Designing a nanobody against a bacterial HTH hxlR-type domain-containing protein

Target sequence: MAGNKFQTQDMMARCVPMTSVQAVLGGKWKILILWYIAFYKVQRFGQLMRRLDGITQSSLTKQLRELEQDGFLHREIYKEIPPKVEYSLTELGQSFTPILNQMMIWSEAHLCPPDYINPFGEDRTLPE

Starting nanobody, numbered sequentially along the chain: EVQLVESGGGLVQAGGSLRLSCVASGITIEDDLLAWYRQPPGNERDWVATIYDSWIAYADSVKGRFTVSRDNAKNTLYLQMNSLEPEDTATYYCWDEDIEIWGQGTLVTVSS

Backbone model:
Amino acid sequence: MAGNKFQTQDMMARCVPMTSVQAVLGGKWKILILWYIAFYKVQRFGQLMRRLDGITQSSLTKQLRELEQDGFLHREIYKEIPPKVEYSLTELGQSFTPILNQMMIWSEAHLCPPDYINPFGEDRTLPE
Amino acid sequence: EVQLVESGGGLVQAGGSLRLSCVASGITIEDDLLAWYRQPPGNERDWVATIYDSWIAYADSVKGRFTVSRDNAKNTLYLQMNSLEPEDTATYYCWDEDIEIWGQGTLVTVSS
């Protein structure tokens, strides 16, 4: 059940699917965060900070907390010594990966220069 | 701006007690994995204690003497240090594992 953003009874009567997508995945960073976590399987906060050029620590914190609350990310806490925290996709997050692949392919075709070479080569698509 | 600020360090006689505080600003730390580390003079930073929700763990060297706790209303992590020994002399750092940020440190000196 969605929290304040998704009241299931009212949403069934008035759902606008693209508005719902914008509400949970909109903004500058969330698509990229999902891409990197999907591509590398598991990420720590510092790894994401280094990959997301220009993101601030407070912004990444906010984005990760929202994605976790909205059900896209799983935060795993390893109760070891010393402990660590890792982020991975939930089942919902994984179900979005075919869409992320299409976004990447579309962007290569339409937003990149004609001589663009993807640095990930043939491995540029996300695993199913 | 996200910051962790430690305080409460100082000079104390062996056998004494101190309480360290780490106040967070710019984020809410209630759901984060929080830790204390310490760096003795001329040495590497060593893990001291961790708190996450109800889970608490301590380094063997401080078990029974140190107690970690937090006050979510004050957005503050605490370390109560009892029965202090000269070997506890170090700069003590607060750490938030979720966002990988250190505090600036507070110096604890235990004299014999």

Every structure here is computed, and every verdict on binding is a prediction from a modelled interface, not a measurement.

1. The binder's CDR3 residue D98 forms a salt bridge with target R75 and touches V85, while its E100 pairs with target R44, rests on F45 and hydrogen-bonds to the G46 backbone. True or false: D98N+E100V is predicted to bind less tightly than the starting design. True. No reliable pose emerges, perhaps because both arginines lose their acidic partners.

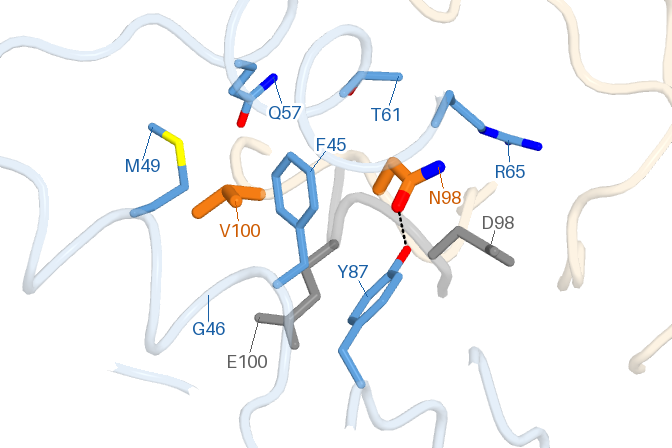
D98N+E100V near target F45, G46 and R65, with old side chains gray, new ones orange and target residues blue. The close-ups each come from a single predicted structure, whose polar contacts are dashed; the text counts only contacts that most of the models share.

2. Consider W55Q+E97I. W55, in CDR2, lies against target K79 and P83, and E97 pairs with target R44 beside K84 and V85. Does the variant raise, lower or preserve predicted binding? It lowers it. The binder's placement becomes uncertain, so contacts cannot show which replacement is responsible.

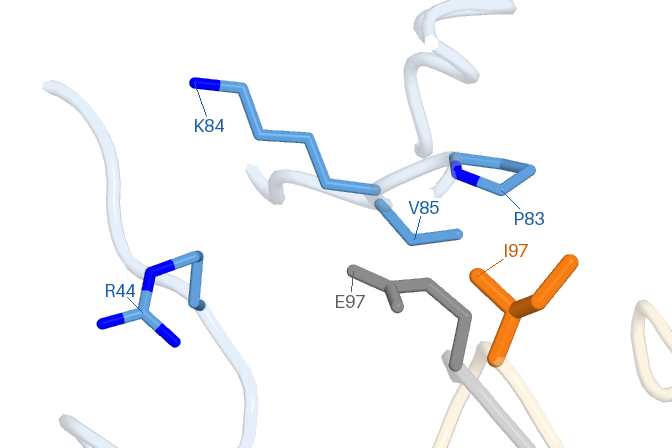
E97I beside target R44, P83, K84 and V85.

3. I99G+E100D shortens the R44 partner and strips I99, which touches target F45 and T61 and bonds through its backbone to Q57. What is the predicted effect on binding? Decline. The model finds no convincing pose. Glycine offers no side chain to pack, and aspartate may fall short of R44.

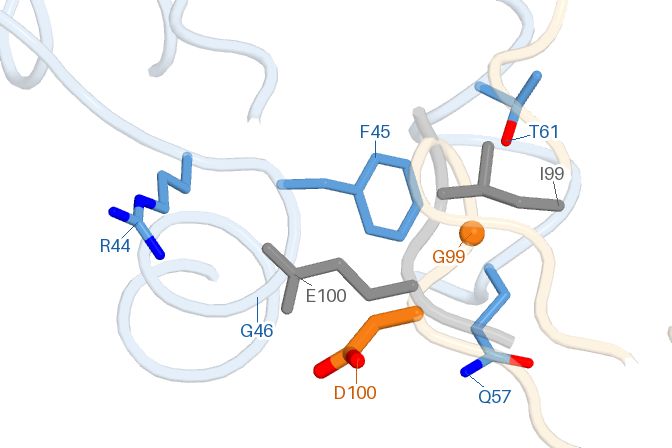
I99G+E100D with target R44, F45, G46, Q57 and T61.

4. D98G+I99T alters the CDR3 neighbors that meet target R75 and F45. True or false: predicted binding is weaker than in the best design so far. True. The complex is poorly defined, plausibly because a charge and some hydrophobic surface disappear together.

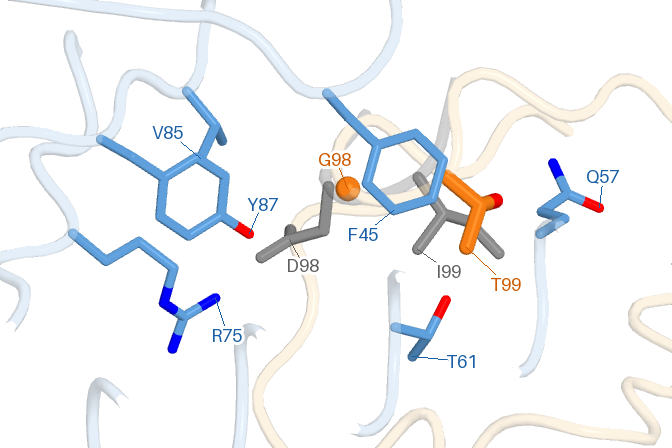
D98G+I99T laid onto the earlier pose, near target F45, T61, R75 and V85.

5. Consider D32T+D98N, which neutralizes the salt-bridge partners of target R65 (D32, in CDR1) and R75 (D98). Does predicted binding rise, fall or hold? It holds, roughly, in a shifted pose. T32 has no lasting contact, while N98 meets target F45 and bonds backbone to backbone with G46. Binder D31 leaves R75 to pair with R65, L33 gains target K84 and Y37 gains P82, while V2 and T28 lose their contacts. The rearrangement seems to compensate, but the starting design stays.

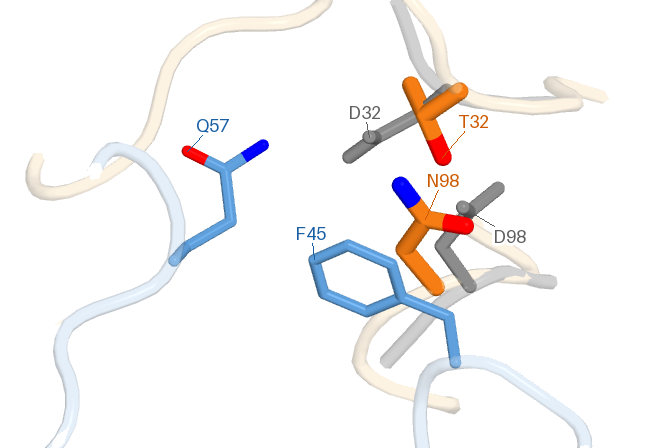
D32T+D98N near target F45 and Q57, with the old binder laid onto the new pose.

6. Y52L+E100D replaces the CDR2 ring lying on target I77 and shortens the acid reaching R44. What verdict describes the predicted change in binding? Decline. No pose is dependable. Both E100D variants fare poorly, hinting that length matters, though neither tests it alone.

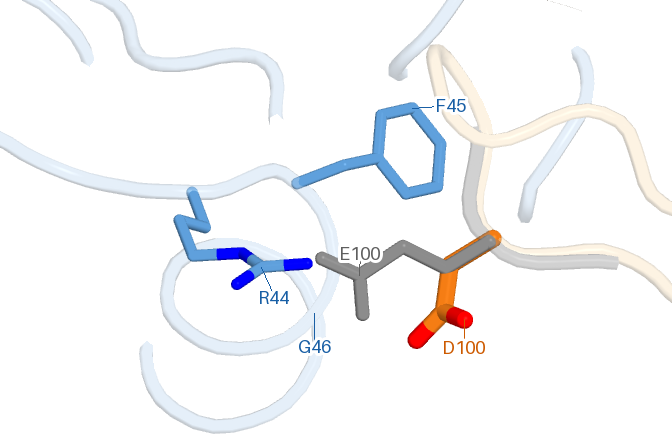
E100D laid onto the earlier pose, beside target R44, F45 and G46.

7. Y52Q+I99T changes the residues covering target I77 and F45. True or false: the variant is expected to bind less tightly than the best design so far. True. Its position is unresolved, and smaller, polar side chains probably suit these hydrophobic spots poorly.

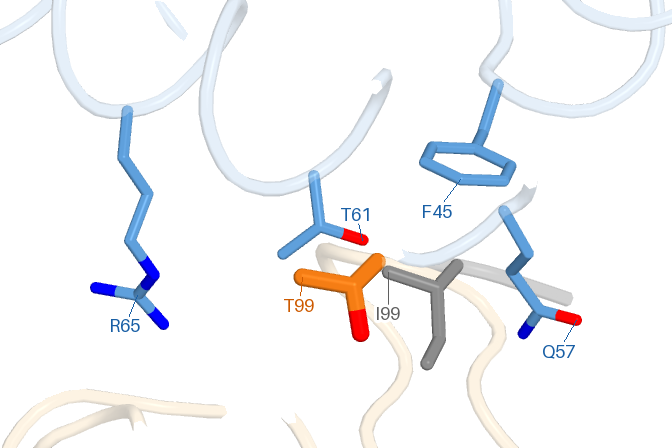
I99T near target F45, Q57, T61 and R65.

8. Consider L33I+D98E. L33, in CDR1, sits against target P83 and V85, and D98 pairs with R75. Is predicted binding raised, lowered or preserved? Lowered. The model cannot settle on a pose. Both replacements keep their chemical character, so branching or length may matter here.

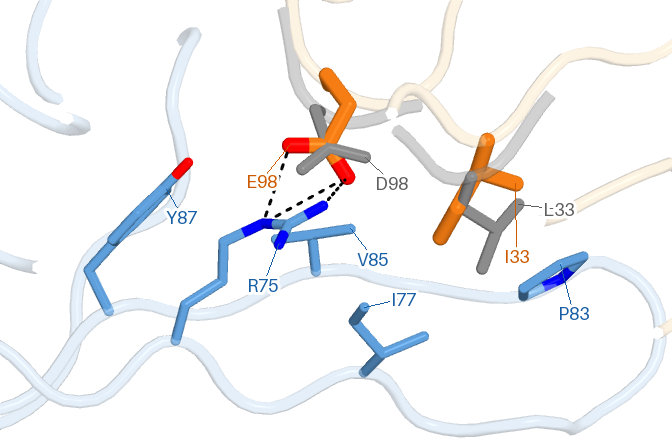
L33I+D98E among target R75, I77, P83, V85 and Y87.

9. Y52L+D98T changes the partners of target I77 and R75. Give the predicted consequence for binding. Decline. There is no trustworthy pose to inspect. Losing the ring, the charge or both could be the cause.

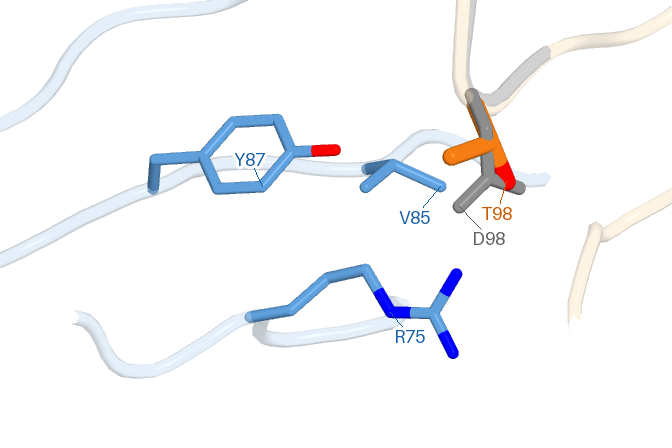
D98T beside target R75, V85 and Y87.

10. Y52F+W55N alters the CDR2 aromatics resting on target I77 and on K79 and P83. True or false: predicted binding is weaker than in the best design so far. False; it is roughly equal, and the starting design stays. F52 still covers I77, while N55 makes no consistent contact. Binder L33 gains target I77, Y37 gains P82, and E97 bonds to the V85 backbone, perhaps offsetting the lost tryptophan.

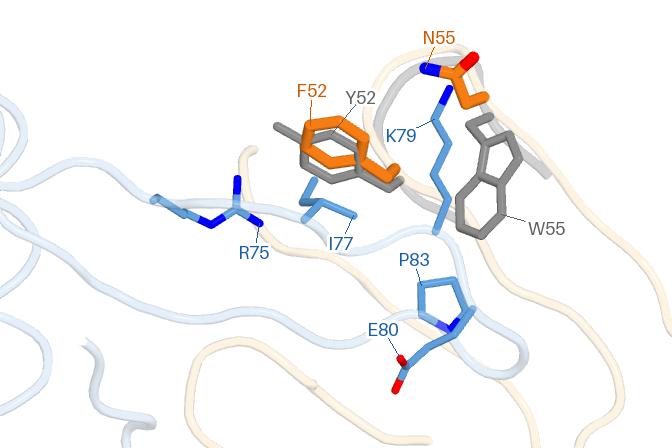
Y52F+W55N near target R75, I77, K79 and P83.

11. Consider D32K+E97L, at the acids paired with target R65 and R44. Does it raise, lower or preserve predicted binding? It lowers it, leaving the pose in doubt. Lysine may be repelled by R65, and leucine may fit badly among target P83, K84 and V85.

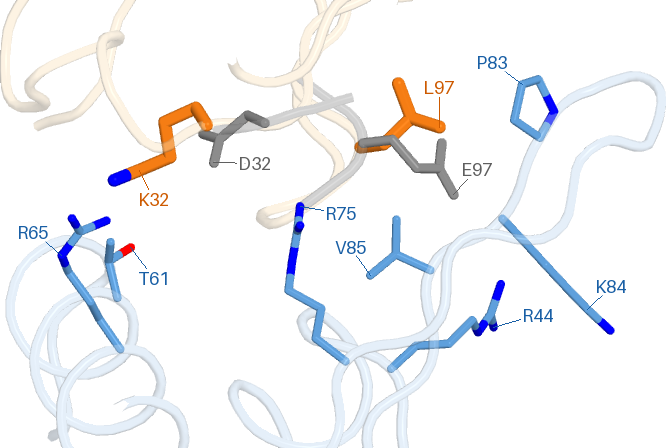
D32K+E97L with target R44, R65, P83, K84 and V85.

12. E30S+E97A changes a CDR1 residue with no regular target contact and the glutamate that meets target R44, K84 and V85. What happens to predicted binding? Improvement. The gain is large, and this becomes the best design so far. S30 remains out of contact, while A97 nestles against target P83. Binder L33 adds target I77 and K84, and E100 packs against R44. A small residue at 97 may let the surfaces close up, which fits the isoleucine and leucine results, although E30S could also contribute.

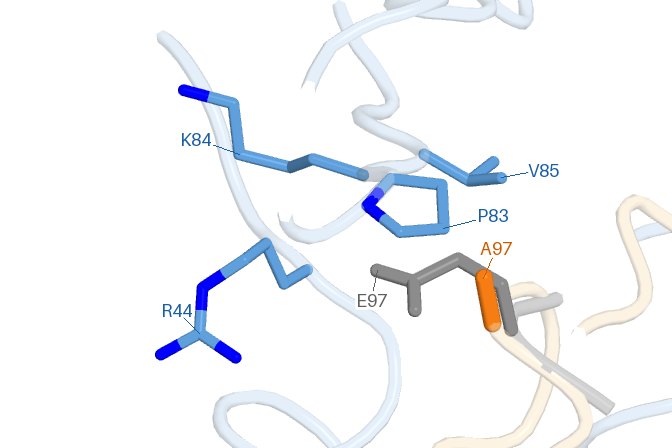
E97A beside target R44, P83, K84 and V85.

13. With S30 and A97 carried forward, G26N+D32W alters a CDR1 glycine grazing target S58 and the acid paired with R65. True or false: it is predicted to bind less tightly than the best design so far. True. N26 has no lasting contact, and W32 leans on target T61. Binder T28 loses its backbone bond to R65, and D98 leaves V85. The new packing apparently cannot repay these losses and the missing salt bridge.

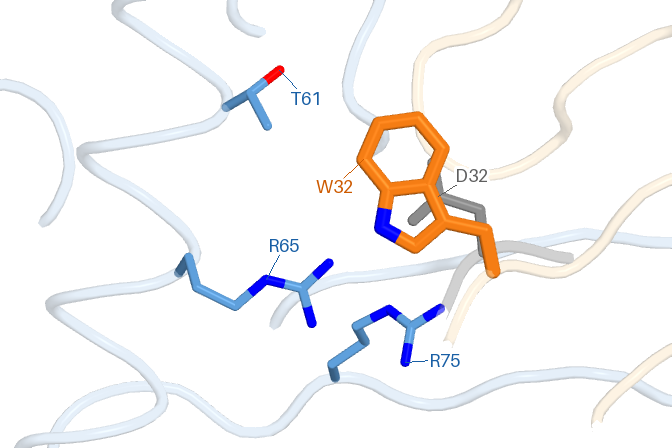
D32W near target T61, R65 and R75.

14. Consider I27F+D98N. I27, in CDR1, lies on target S58 and T61, and D98 pairs with R75. Does predicted binding rise, fall or hold? It falls sharply. F27 only brushes target T61 and R65. N98 touches R75 and V85 and makes a backbone hydrogen bond with Y87, while binder D32 takes up the R75 salt bridge. L33 loses target K84, and E100 its packing on R44. Since D98N was tolerated once in a shifted pose, a poorly fitting F27 may share the blame.

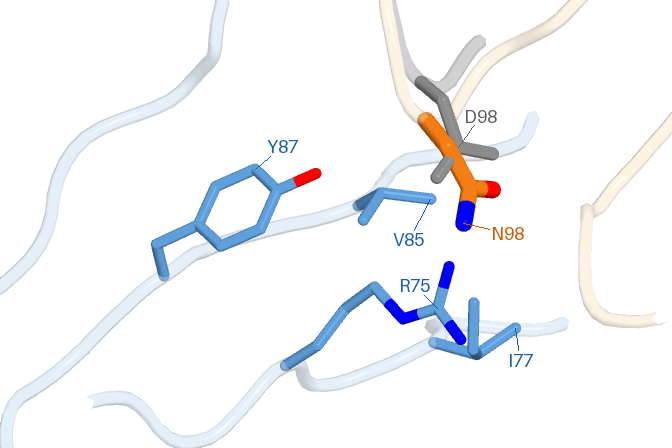
D98N beside target R75, I77, V85 and Y87.

15. S30D+A97D changes the non-contacting serine and the alanine against target P83. Which word sums up the predicted effect on binding? Decline. The drop is steep, and no credible pose remains. A charged group is probably hard to accommodate against the proline, though S30D may contribute.

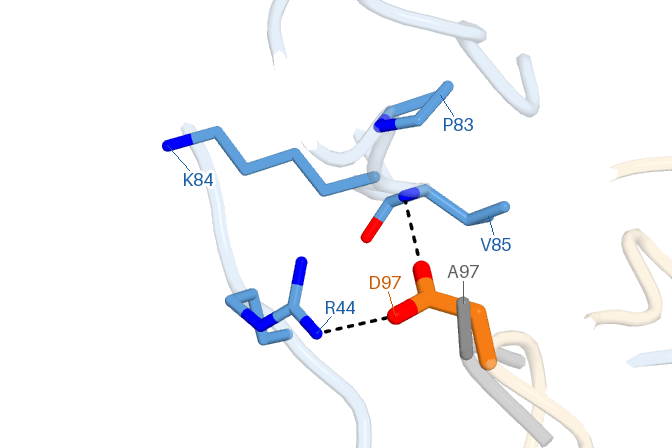
A97D near target R44, P83, K84 and V85.

16. Y52F+W55Y exchanges the rings lying on target I77 and K79. True or false: predicted binding is weaker than in the best design so far. True, by a wide margin. Both new rings keep those partners, and binder T50 loses target P83. The contacts do little to explain so large a drop.

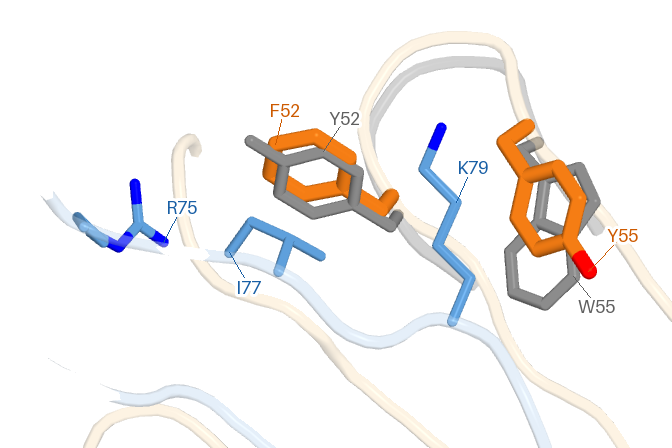
Y52F+W55Y with target R75, I77 and K79.

17. Consider Y52F+I99L, at the residues touching target I77 and F45. Is predicted binding raised, lowered or preserved? Lowered. F52 keeps I77, and L99 keeps F45 and adds T61, so no lost contact accounts for it. The tyrosine hydroxyl may help in this design, although Y52F+W55N was tolerated in the starting one.

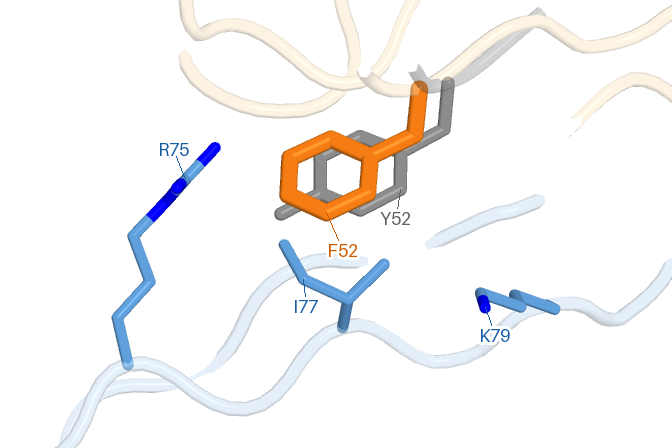
Y52F beside target R75, I77 and K79.

18. T28D+D53K changes a CDR1 residue whose backbone bonds to target R65 and a CDR2 residue without a steady contact. What is the predicted result for binding? Improvement. This becomes the best design so far. D28 keeps the backbone bond, and K53 stays out of contact. An acid near R65 may be favorable, but no new salt bridge appears, and neither replacement can be credited alone.

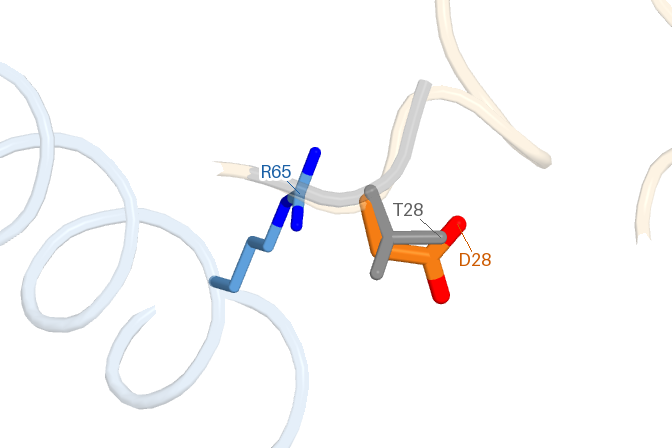
T28D beside target R65.

19. With D28 and K53 also carried forward, L33G+A97M alters the leucine touching target I77, P83, K84 and V85 and the alanine against P83. True or false: it is expected to bind less tightly than the best design so far. True, much less tightly, and the pose is uncertain. Glycine probably leaves a hydrophobic gap, while methionine may crowd the proline.

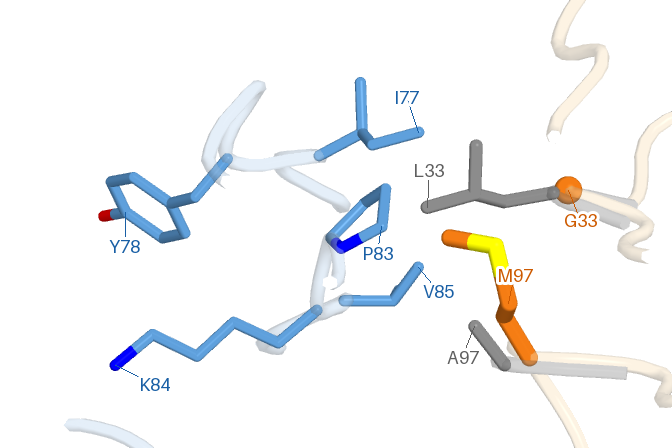
L33G+A97M among target I77, Y78, P83, K84 and V85.

The best design overall carries T28D+E30S+D53K+E97A. It is predicted to bind far better than the starting design, with a moderately confident interface.

Final sequence: EVQLVESGGGLVQAGGSLRLSCVASGIDISDDLLAWYRQPPGNERDWVATIYKSWIAYADSVKGRFTVSRDNAKNTLYLQMNSLEPEDTATYYCWDADIEIWGQGTLVTVSS

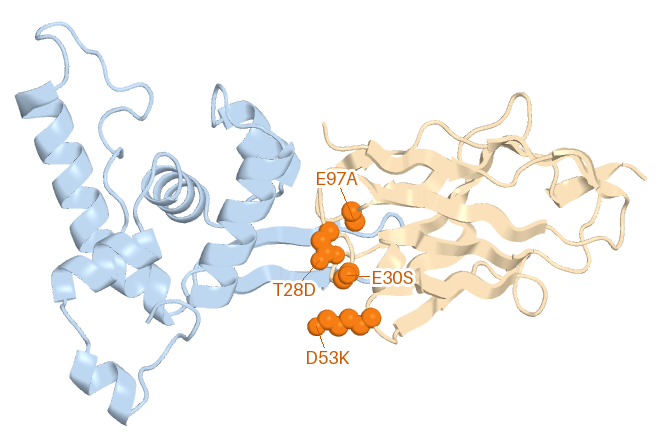
The final complex, with the target pale blue, the binder pale orange and the side chains that differ from the start as orange spheres.

The predictions favor a binder that pairs acids with the target's arginines: D32 with R65, D98 with R75 and E100 with R44, supported by backbone hydrogen bonds from D28 to R65 and D31 to R75. They also favor close hydrophobic cover of target I77 and the stretch from I81 to V85. Binder L33 is central there, joined by a small A97, framework Y37 and W47, T50, W95 and Y52, which also hydrogen-bonds to R75 in the final model. Elsewhere, W55 rests on target K79, I99 on F45, and I27 on S58 and T61.

Because replacements always came in pairs, the cautions are inferences. The predictions discourage bulk or charge at binder position 97, lysine or tryptophan at 32, a shorter or neutral residue at 100, and loss of the ring at 52. At 33, 98 and 99 they favor the original side chains, since even close relatives brought no gain.